# A nanobody against a BON domain-containing protein

The surface this nanobody covers is a helical stretch with hydrophobic and acidic side chains, together with nearby loops and strands, on a BON domain-containing protein from Actinophytocola xanthii. All structures and binding outcomes here come from computation, not measurement.

Target sequence: MVDENGGREQREEADMSTAVMGLDEEIRERVERAVAAAAPAEHAVVTASVDRGVVLLVGRVEYHATLPAVERAVRAVPGVVEVRNRIGYLWGDGSGRGA

Starting nanobody: QVQLQESGGGLVQAGGSLRLSCAGSGRFSSLYYVAWFRQAPGKEREFVSSIYLSTGITVYRDSVKGRFTIARDNAANAVYLQMNSLKPEDTAVYYCAASESRSTDYYWGQGTQVTVSS

In silico complex, binder last:
């Protein structure tokens, strides 16, 4: 049961969530630029979501060797606290050359 | 247990500037983020700007971008909002709010009035 005080607290919580969502969206945009630089779109489809600085990466890149470069680039974005990398790959390049 | 107090509000002519300060007592250094909101008479409270204190990442509502700057005041357990090129529509009570962690403990100040005359 929500009384008048509960309604005020819910509004204040929603306001703070908006503030956090704005900060996370700024981080997400920076993360997406970092991903695009590390894994050009013709070879990757990656989606980022951000929750209070924790970045979830999902999608697929063409080569396994691309994954570490993407993760390093994302971890270097200011505001990123943690990266949860769930990106898959199509080909497990046996040559293994790092970028 | 942080208490927030806004200061720096007042009456200013359109085109002028004000600097608001959000000062905290107690464990200000434990705050995770700070945000400014404003509420004009008869309107819903709206987001103005926010900052992650550890990284300096900032966000602004579109209508204040380029005119307002939020930043940490390293010398005084505080965050400020520099408001330039003020317009009558910026007239409102301005509130700061903060959280100690990424989760749930929010603190709100009592508000400071900003009035911009044409």
């Amino acid at each position: 049961m929500v009384d008048e005080n509960g309604g005020r607290e819910q509004r204040e919580e929603a306001d703070m969530s908006t503030a956090v969502m704005g900060l996370d969206e700024e981080i997400r945009e920076r993360v997406e630029r970092a991903v695009a630089a590390a894994a050009p779109a013709e070879h990757a489809v990656v989606t980022a979501s951000v929750d209070r600085g924790v970045v979830l990466l999902v999608g697929r890149v063409e080569y396994h060797a691309t994954l570490p470069a993407v993760e390093r680039a994302v971890r270097a974005v200011p505001g990123v606290v943690e990266v949860r990398n769930r990106i898959g790959y199509l080909w497990g390049d046996g040559s293994g050359r790092g970028a | 247990q942080v208490q927030l107090q806004e200061s720096g509000g007042g009456l200013v002519q359109a085109g002028g500037s004000l600097r608001l300060s959000c000062a905290g007592s107690g464990r200000f250094s434990s705050l995770y983020y700070v945000a400014w909101f404003r509420q004009a008479p008869g309107k819903e409270r709206e987001f103005v700007s926010s900052i992650y204190l550890s990284t300096g990442i900032t966000v602004y509502r579109d209508s204040v971008k380029g005119r307002f700057t939020i930043a940490r005041d390293n010398a005084a357990n505080a965050v400020y909002l520099q408001m330039n090129s003020l317009k009558p529509e910026d007239t409102a009570v301005y509130y700061c709010a903060a959280s100690e962690s990424r989760s749930t403990d929010y603190y709100w100040g009592q508000g400071t009035q900003v009035t911009v005359s044409s």

Numbering is sequential along each chain, not by an antibody scheme. Every change is in the binder, and the residues it touches are the target's. Each mutant is made from and compared with the running best, initially the starting design.

## 1. Ile51Leu, Tyr52Phe, Tyr106Ile

In CDR2, Ile51 grazes target Leu23, while Tyr52 rests against Leu23 and Ile27 and hydrogen-bonds to Asp24. Tyr106 in CDR3 covers target Glu13 and Met16. Predicted affinity is far lower, and the mutant is dropped. It has no reliable pose, so the cause cannot be located.

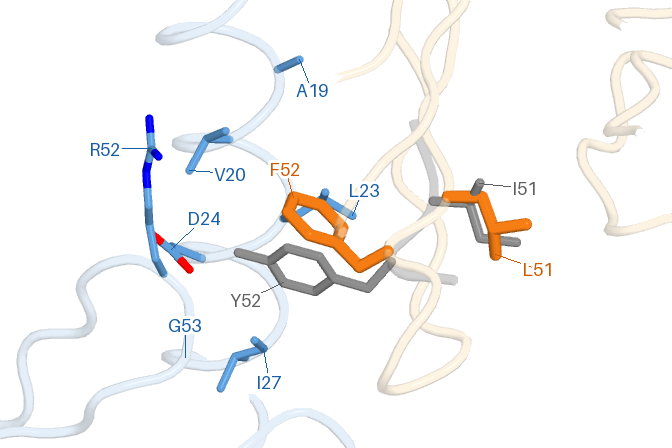
Tyr52Phe and Ile51Leu, overlaid on the earlier pose near target Leu23, Asp24 and Ile27, with old side chains gray, new ones orange and target residues blue. Only one of the repeated predictions is pictured each time, with dashes for its possible hydrogen bonds; the text goes by what most predictions agree on, which may be fewer bonds.

## 2. Tyr33Gly, Tyr52Lys, Ser99Gly

Tyr33 in CDR1 lies against target Met16 and Val20, Tyr52 meets Leu23, Asp24 and Ile27, and Ser99 in CDR3 brushes Met16. The predicted effect is strongly negative, and the running best stands. No dependable complex emerges. Stripping two rings from the helix's hydrophobic face is a plausible cause.

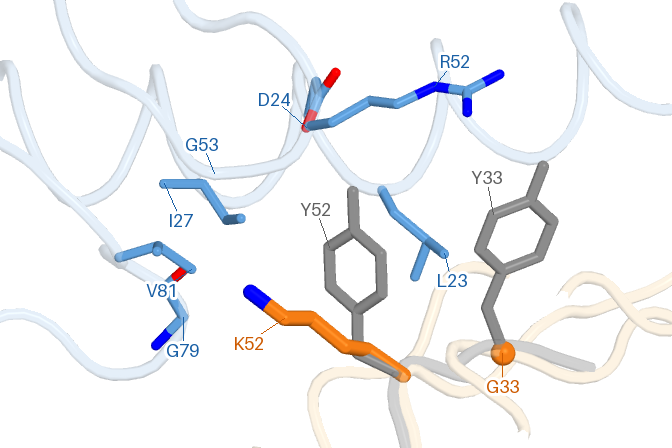
Tyr52Lys and Tyr33Gly, overlaid on the earlier pose near target Leu23, Asp24 and Ile27.

## 3. Val59Leu

Val59 in CDR2 sits against target Gly22 and Leu23. The mutant is predicted to bind worse and is set aside. Its pose is uncertain, but a glycine lets a partner come close to the helix backbone, so leucine may be too long here.

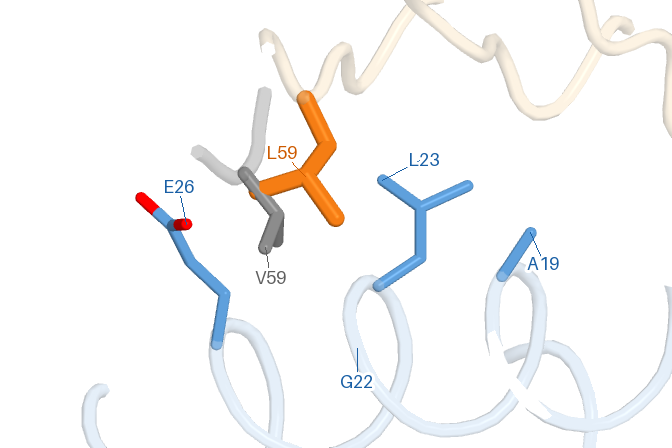
Val59Leu beside target Gly22 and Leu23.

## 4. Tyr106His

Tyr106 contacts target Glu13 and Met16. This change is predicted to improve binding and enters the running best. Histidine keeps both partners and adds Glu12. A smaller, polar ring probably suits this acidic spot while still covering the methionine.

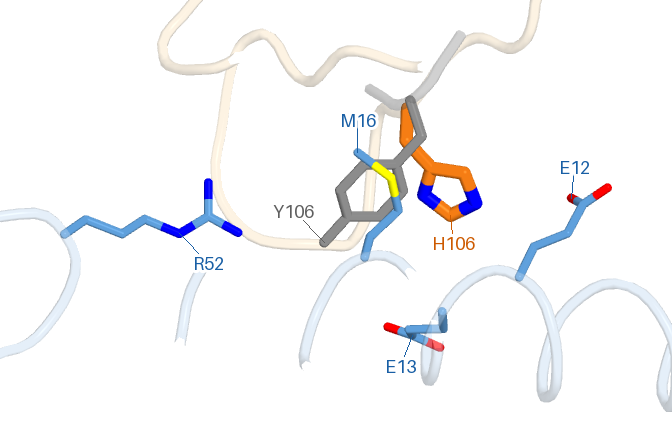
Tyr106His with target Glu12, Glu13 and Met16.

## 5. Tyr33Phe

Tyr33 now touches target Met16, Val20 and Leu23. Predicted affinity is essentially unchanged, so tyrosine stays. Phenylalanine retains Met16 and Val20, while binder His106 trades its Glu13 contact for a hydrogen bond to Glu12. The hydroxyl at position 33 seems dispensable in this setting.

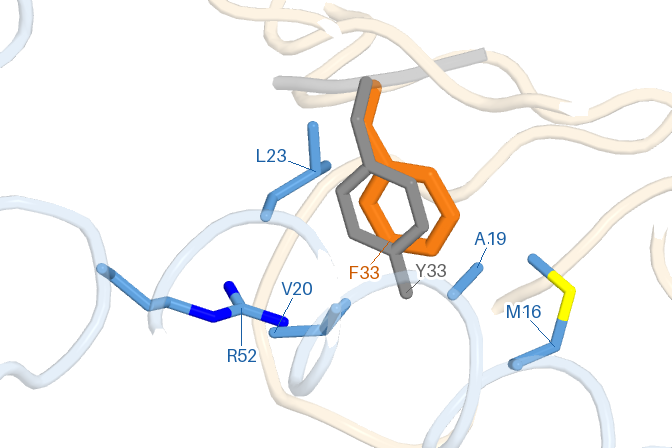
Tyr33Phe with target Met16, Val20 and Leu23.

## 6. Ser50Asp, Tyr52His, Arg102Leu

Ser50 in CDR2 hydrogen-bonds to the backbone of target Ala19 and touches Leu23. Tyr52 meets Val20, Leu23, Asp24 and Ile27. Arg102 in CDR3 forms a salt bridge with target Asp51 and a backbone hydrogen bond to the like-charged Arg52.

The trio is expected to reduce affinity sharply and is discarded. The binder cannot be placed reliably. Burying an aspartate against the helix or losing the salt bridge could each contribute.

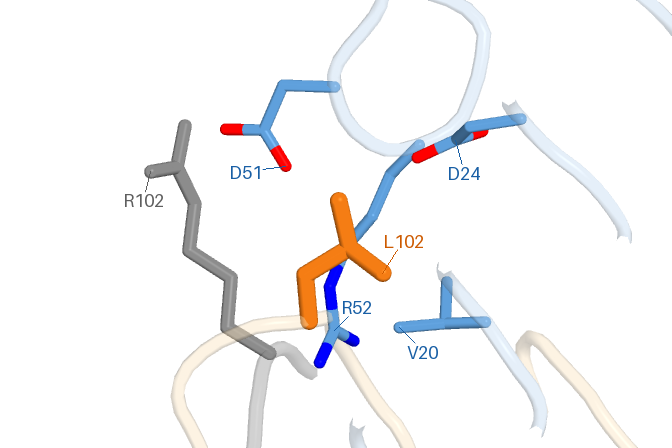
Arg102Leu, overlaid on the earlier pose near target Asp51 and Arg52.

## 7. Thr55Ser

Thr55 in CDR2 leans on Gly79 in a target loop. The predicted effect is positive, and serine joins the running best. It only skims Pro78 and Gly79. Removing a methyl group may ease the fit, though the contacts show no clear gain.

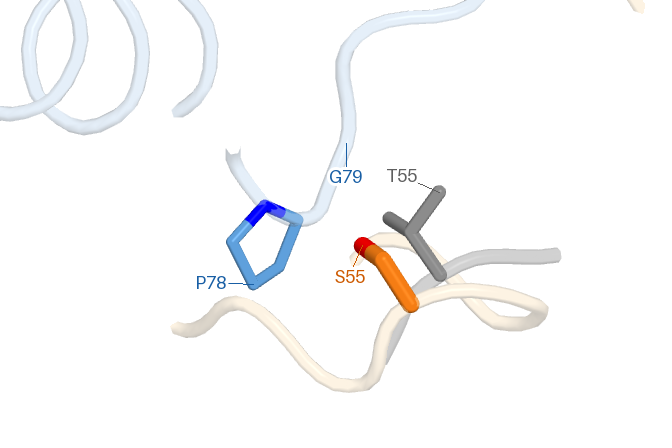
Thr55Ser beside target Pro78 and Gly79.

## 8. Val59Ile, Ser101Gly, Ser103Tyr

Val59 contacts target Gly22 and Leu23, and both CDR3 serines lightly touch target Arg52. The combination is predicted to impair binding and is not kept. Ile59 has the same partners, Gly101 makes a backbone hydrogen bond to Arg52, and Tyr103 remains peripheral. Crowding at position 59 would fit the leucine result, but the contacts do not settle it.

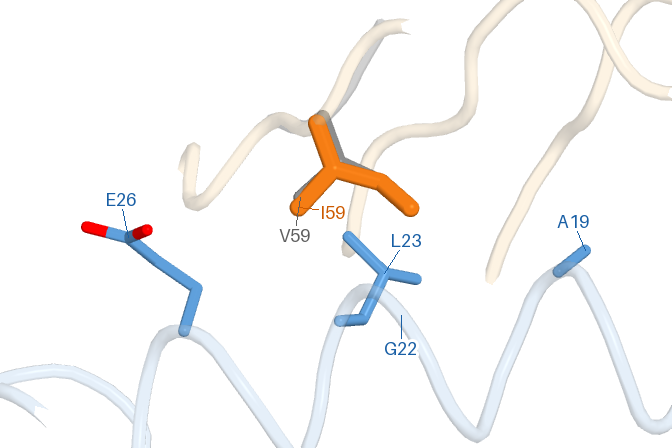
Val59Ile beside target Gly22 and Leu23.

## 9. Thr58Ser, Thr104Arg, Asp105Ser

Thr58 in CDR2 grazes target Leu23 and Glu26, while Thr104 and Asp105 in CDR3 have no lasting partners. Predicted affinity is higher, and all three changes carry forward.

Ser58 still brushes Leu23, and neither new CDR3 residue makes steady contact. Elsewhere, binder Tyr33 gains a hydrogen bond to the Met16 backbone, Ser50 settles against Ala19, and Val59 reaches Glu26. A more positive CDR3 may suit this acidic target, but no single change can be credited.

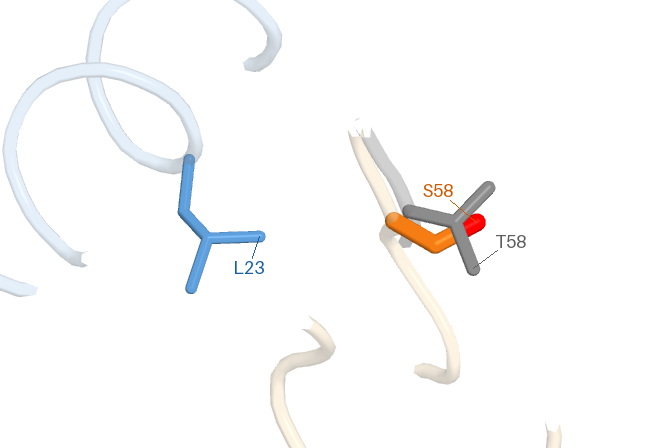
Thr58Ser near target Leu23.

## 10. Tyr33Phe, Ile51Lys, Tyr52Asn

Tyr33 covers target Met16, Val20 and Leu23 and hydrogen-bonds to the Met16 backbone. Ile51 skims Leu23. Tyr52 touches target Val20, Leu23, Ile27 and Arg52 and hydrogen-bonds to Asp24. The mutant is predicted to bind better and becomes the running best.

Phe33 adds Ala19 to its hydrophobic partners, Lys51 stays marginal, and Asn52 keeps only Leu23. Binder Tyr32 gives up its hydrogen bond to the target Arg52 backbone, reaches Val20, and bonds to Asp24 and the Gly53 backbone. Shrinking position 52 may let Tyr32 take over the old tyrosine's role. Tyr33Phe alone was neutral earlier, so the gain probably involves the other changes.

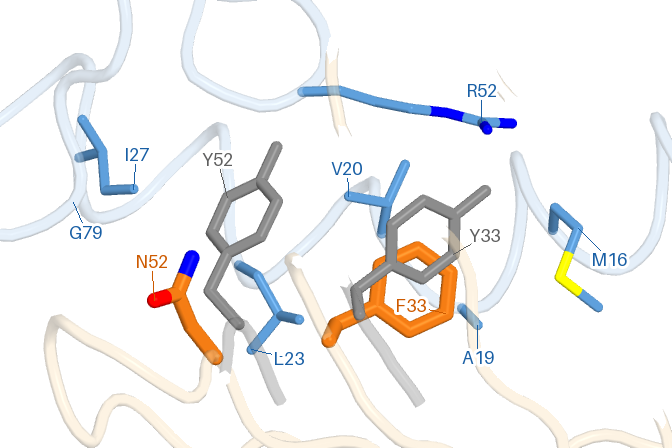
Tyr33Phe and Tyr52Asn with target Met16, Ala19, Val20 and Leu23.

## 11. Phe33Tyr, Ser54Gly, Ser58Arg

Phe33 spans target Met16, Ala19, Val20 and Leu23. In CDR2, Ser54 brushes Gly79 and Ser58 brushes Leu23. These changes are predicted to impair binding severely and are rejected.

Tyr33 leaves Met16 and Ala19 and bonds to Asp24 and the Gly53 backbone, which binder Tyr32 loses. Gly54 has no steady partner, and Arg58 stays marginal. With Asn52 in the binder, the two tyrosines may compete for one site, although the hydroxyl's effect is not isolated.

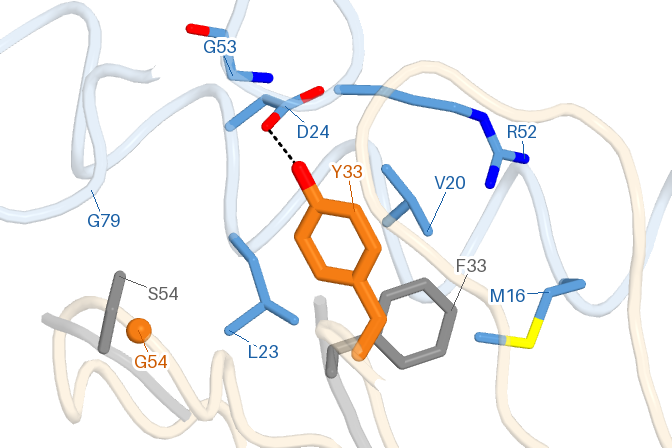
Phe33Tyr and Ser54Gly with target Val20, Asp24, Gly53 and Gly79.

## 12. Asn52Pro

Asn52 rests against target Leu23. Predicted affinity is much lower, so asparagine remains. Proline still meets Leu23, but binder Tyr32 shifts from Val20 to Leu23, and framework Phe37 and Phe47 lose Met16 and Thr18, respectively. Proline's rigid backbone may reshape CDR2 and unseat the binder, despite new contacts with target Pro78 and Gly79.

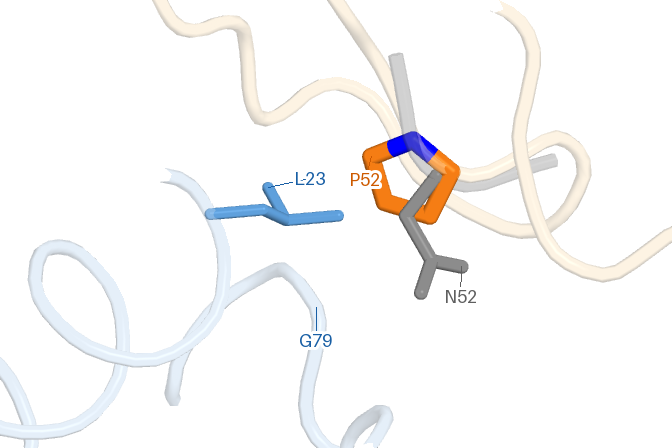
Asn52Pro near target Leu23 and Gly79, with the old binder overlaid on the new pose.

## 13. Lys51Ile, Arg104Thr, His106Phe

Lys51 grazes target Leu23. Arg104 now forms salt bridges with target Glu13 and Asp51 while lying against the like-charged Arg52. His106 touches Met16 and hydrogen-bonds to Glu12. The predicted effect is heavily negative, and nothing is carried forward.

Ile51 remains marginal, Thr104 makes no salt bridges, and Phe106 contacts Asp15 and Met16 without the Glu12 bond. Framework Phe37 and Trp108 both lose Met16. Giving up polar partners for the target's acids is a likely cost.

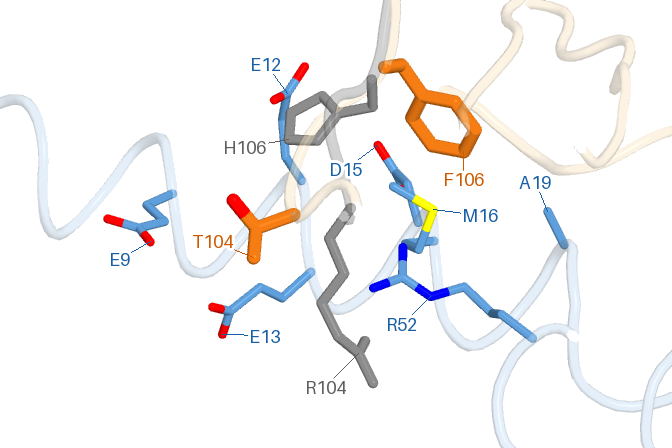
His106Phe and Arg104Thr with target Glu12, Glu13, Asp15, Met16 and Arg52.

## 14. Ser101Tyr

Ser101 hydrogen-bonds to the backbone of target Arg52 and touches Val81. The change is expected to reduce affinity greatly, and serine stays. Tyrosine keeps Val81 but loses the hydrogen bond, and binder Tyr32 loses its own Val81 contact. The ring is probably too bulky to share this space.

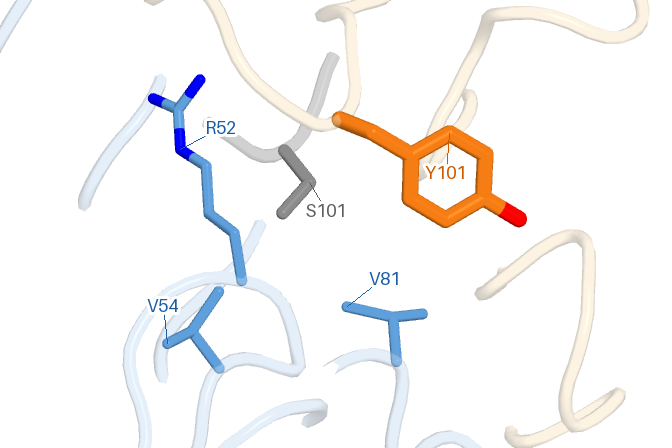
Ser101Tyr with target Arg52, Val54 and Val81.

## 15. Ser50Tyr, Ser99Thr, His106Pro

Ser50 lies against target Ala19 and Leu23, bonding to the Ala19 backbone. Ser99 hydrogen-bonds to target Arg52, and His106 engages Glu12 and Met16. This mutant is predicted to bind far worse and is dropped. No trustworthy pose results. Tyrosine may not fit so near the helix, and proline cannot supply histidine's hydrogen bond.

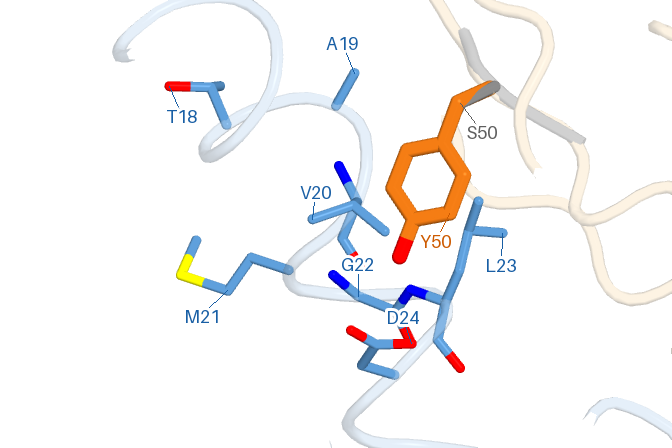
Ser50Tyr, overlaid on the earlier pose near target Ala19, Gly22 and Leu23.

## 16. Tyr32Asp, Ser54Gly, Arg104Tyr

Tyr32 touches target Val20, Arg52, Gly53 and Val81 and hydrogen-bonds to Asp24 and the Gly53 backbone. Ser54 skims Gly79, and Arg104 pairs with target Glu13 and Asp51. Predicted affinity is substantially lower, leaving the running best in place.

Asp32 retains only Val81, Gly54 stays peripheral, and Tyr104 merely brushes target Arg84. The lost ring and salt bridges probably both matter, and aspartate is a poor chemical match for a site beside Asp24.

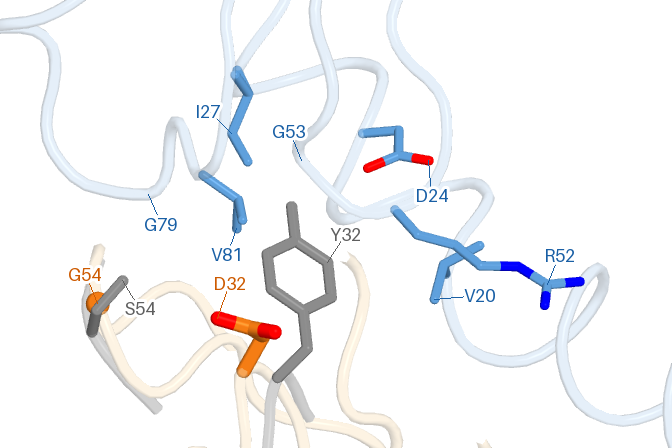
Tyr32Asp and Ser54Gly with target Val20, Asp24, Gly53 and Val81.

## 17. Phe33Ser, Ser50Pro, Ser55Asn

Phe33 covers target Met16, Ala19, Val20 and Leu23. Ser50 bonds to the Ala19 backbone, and Ser55 now rests against Pro78. The set is predicted to impair binding greatly and is not adopted.

Ser33 hardly reaches the helix, Pro50 stays against it without the hydrogen bond, and binder Tyr32 loses its Gly53 bond. Asn55 gains a bond to the Pro78 backbone, apparently too little to offset these losses.

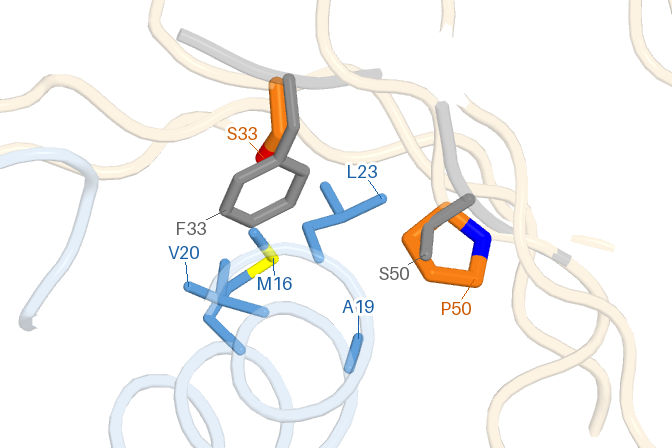
Phe33Ser and Ser50Pro with target Met16, Ala19, Val20 and Leu23.

## The final design

Mutant 10 is the overall best, carrying Tyr33Phe, Ile51Lys, Tyr52Asn, Thr55Ser, Thr58Ser, Thr104Arg, Asp105Ser and Tyr106His. It is predicted to bind far better than the start, with a confidently modelled interface.

Final nanobody: QVQLQESGGGLVQAGGSLRLSCAGSGRFSSLYFVAWFRQAPGKEREFVSSKNLSSGISVYRDSVKGRFTIARDNAANAVYLQMNSLKPEDTAVYYCAASESRSRSHYWGQGTQVTVSS

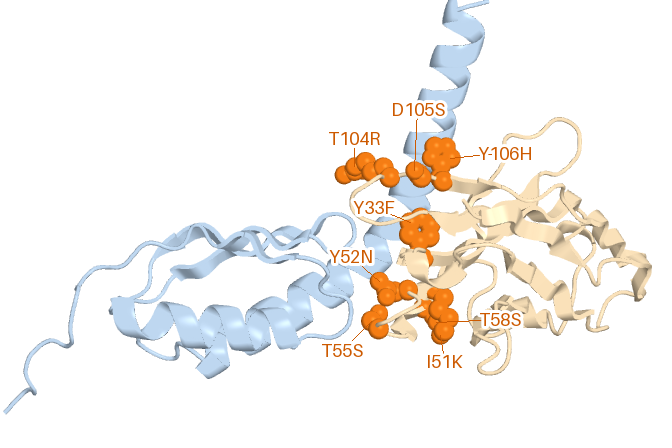
The final complex, with the target pale blue, the binder pale orange and side chains that differ from the start as orange spheres.

## What this target wants

The predictions favor hydrophobic cover for the helix face formed by target Met16, Ala19, Val20 and Leu23. Binder Phe33 spans it, flanked by Ile57, Val59 and framework Phe37, Phe47 and Trp108. Tyr32 links that helix to the target's Arg52–Gly53 loop, an arrangement that appears with Phe33 and Asn52 in the binder.

Close approaches favor compact binder residues: Ser50 and Ser101 for hydrogen bonds to the target backbone, Ser55 beside Pro78, and Val59 over Gly22. The acidic rim favors cations and hydrogen-bond donors. Binder Arg45 pairs with Asp15, Arg102 with Glu82, Arg104 with Glu13 and Asp51, and His106 with Glu12.

The clearest things to avoid, each predicted to weaken binding alone, are leucine at binder position 59, proline at 52 and tyrosine at 101. Combined changes suggest, less firmly, that the predictions also disfavor removing the rings at 32 or 33, replacing Ser50, or giving up the polar side chains at 104 and 106.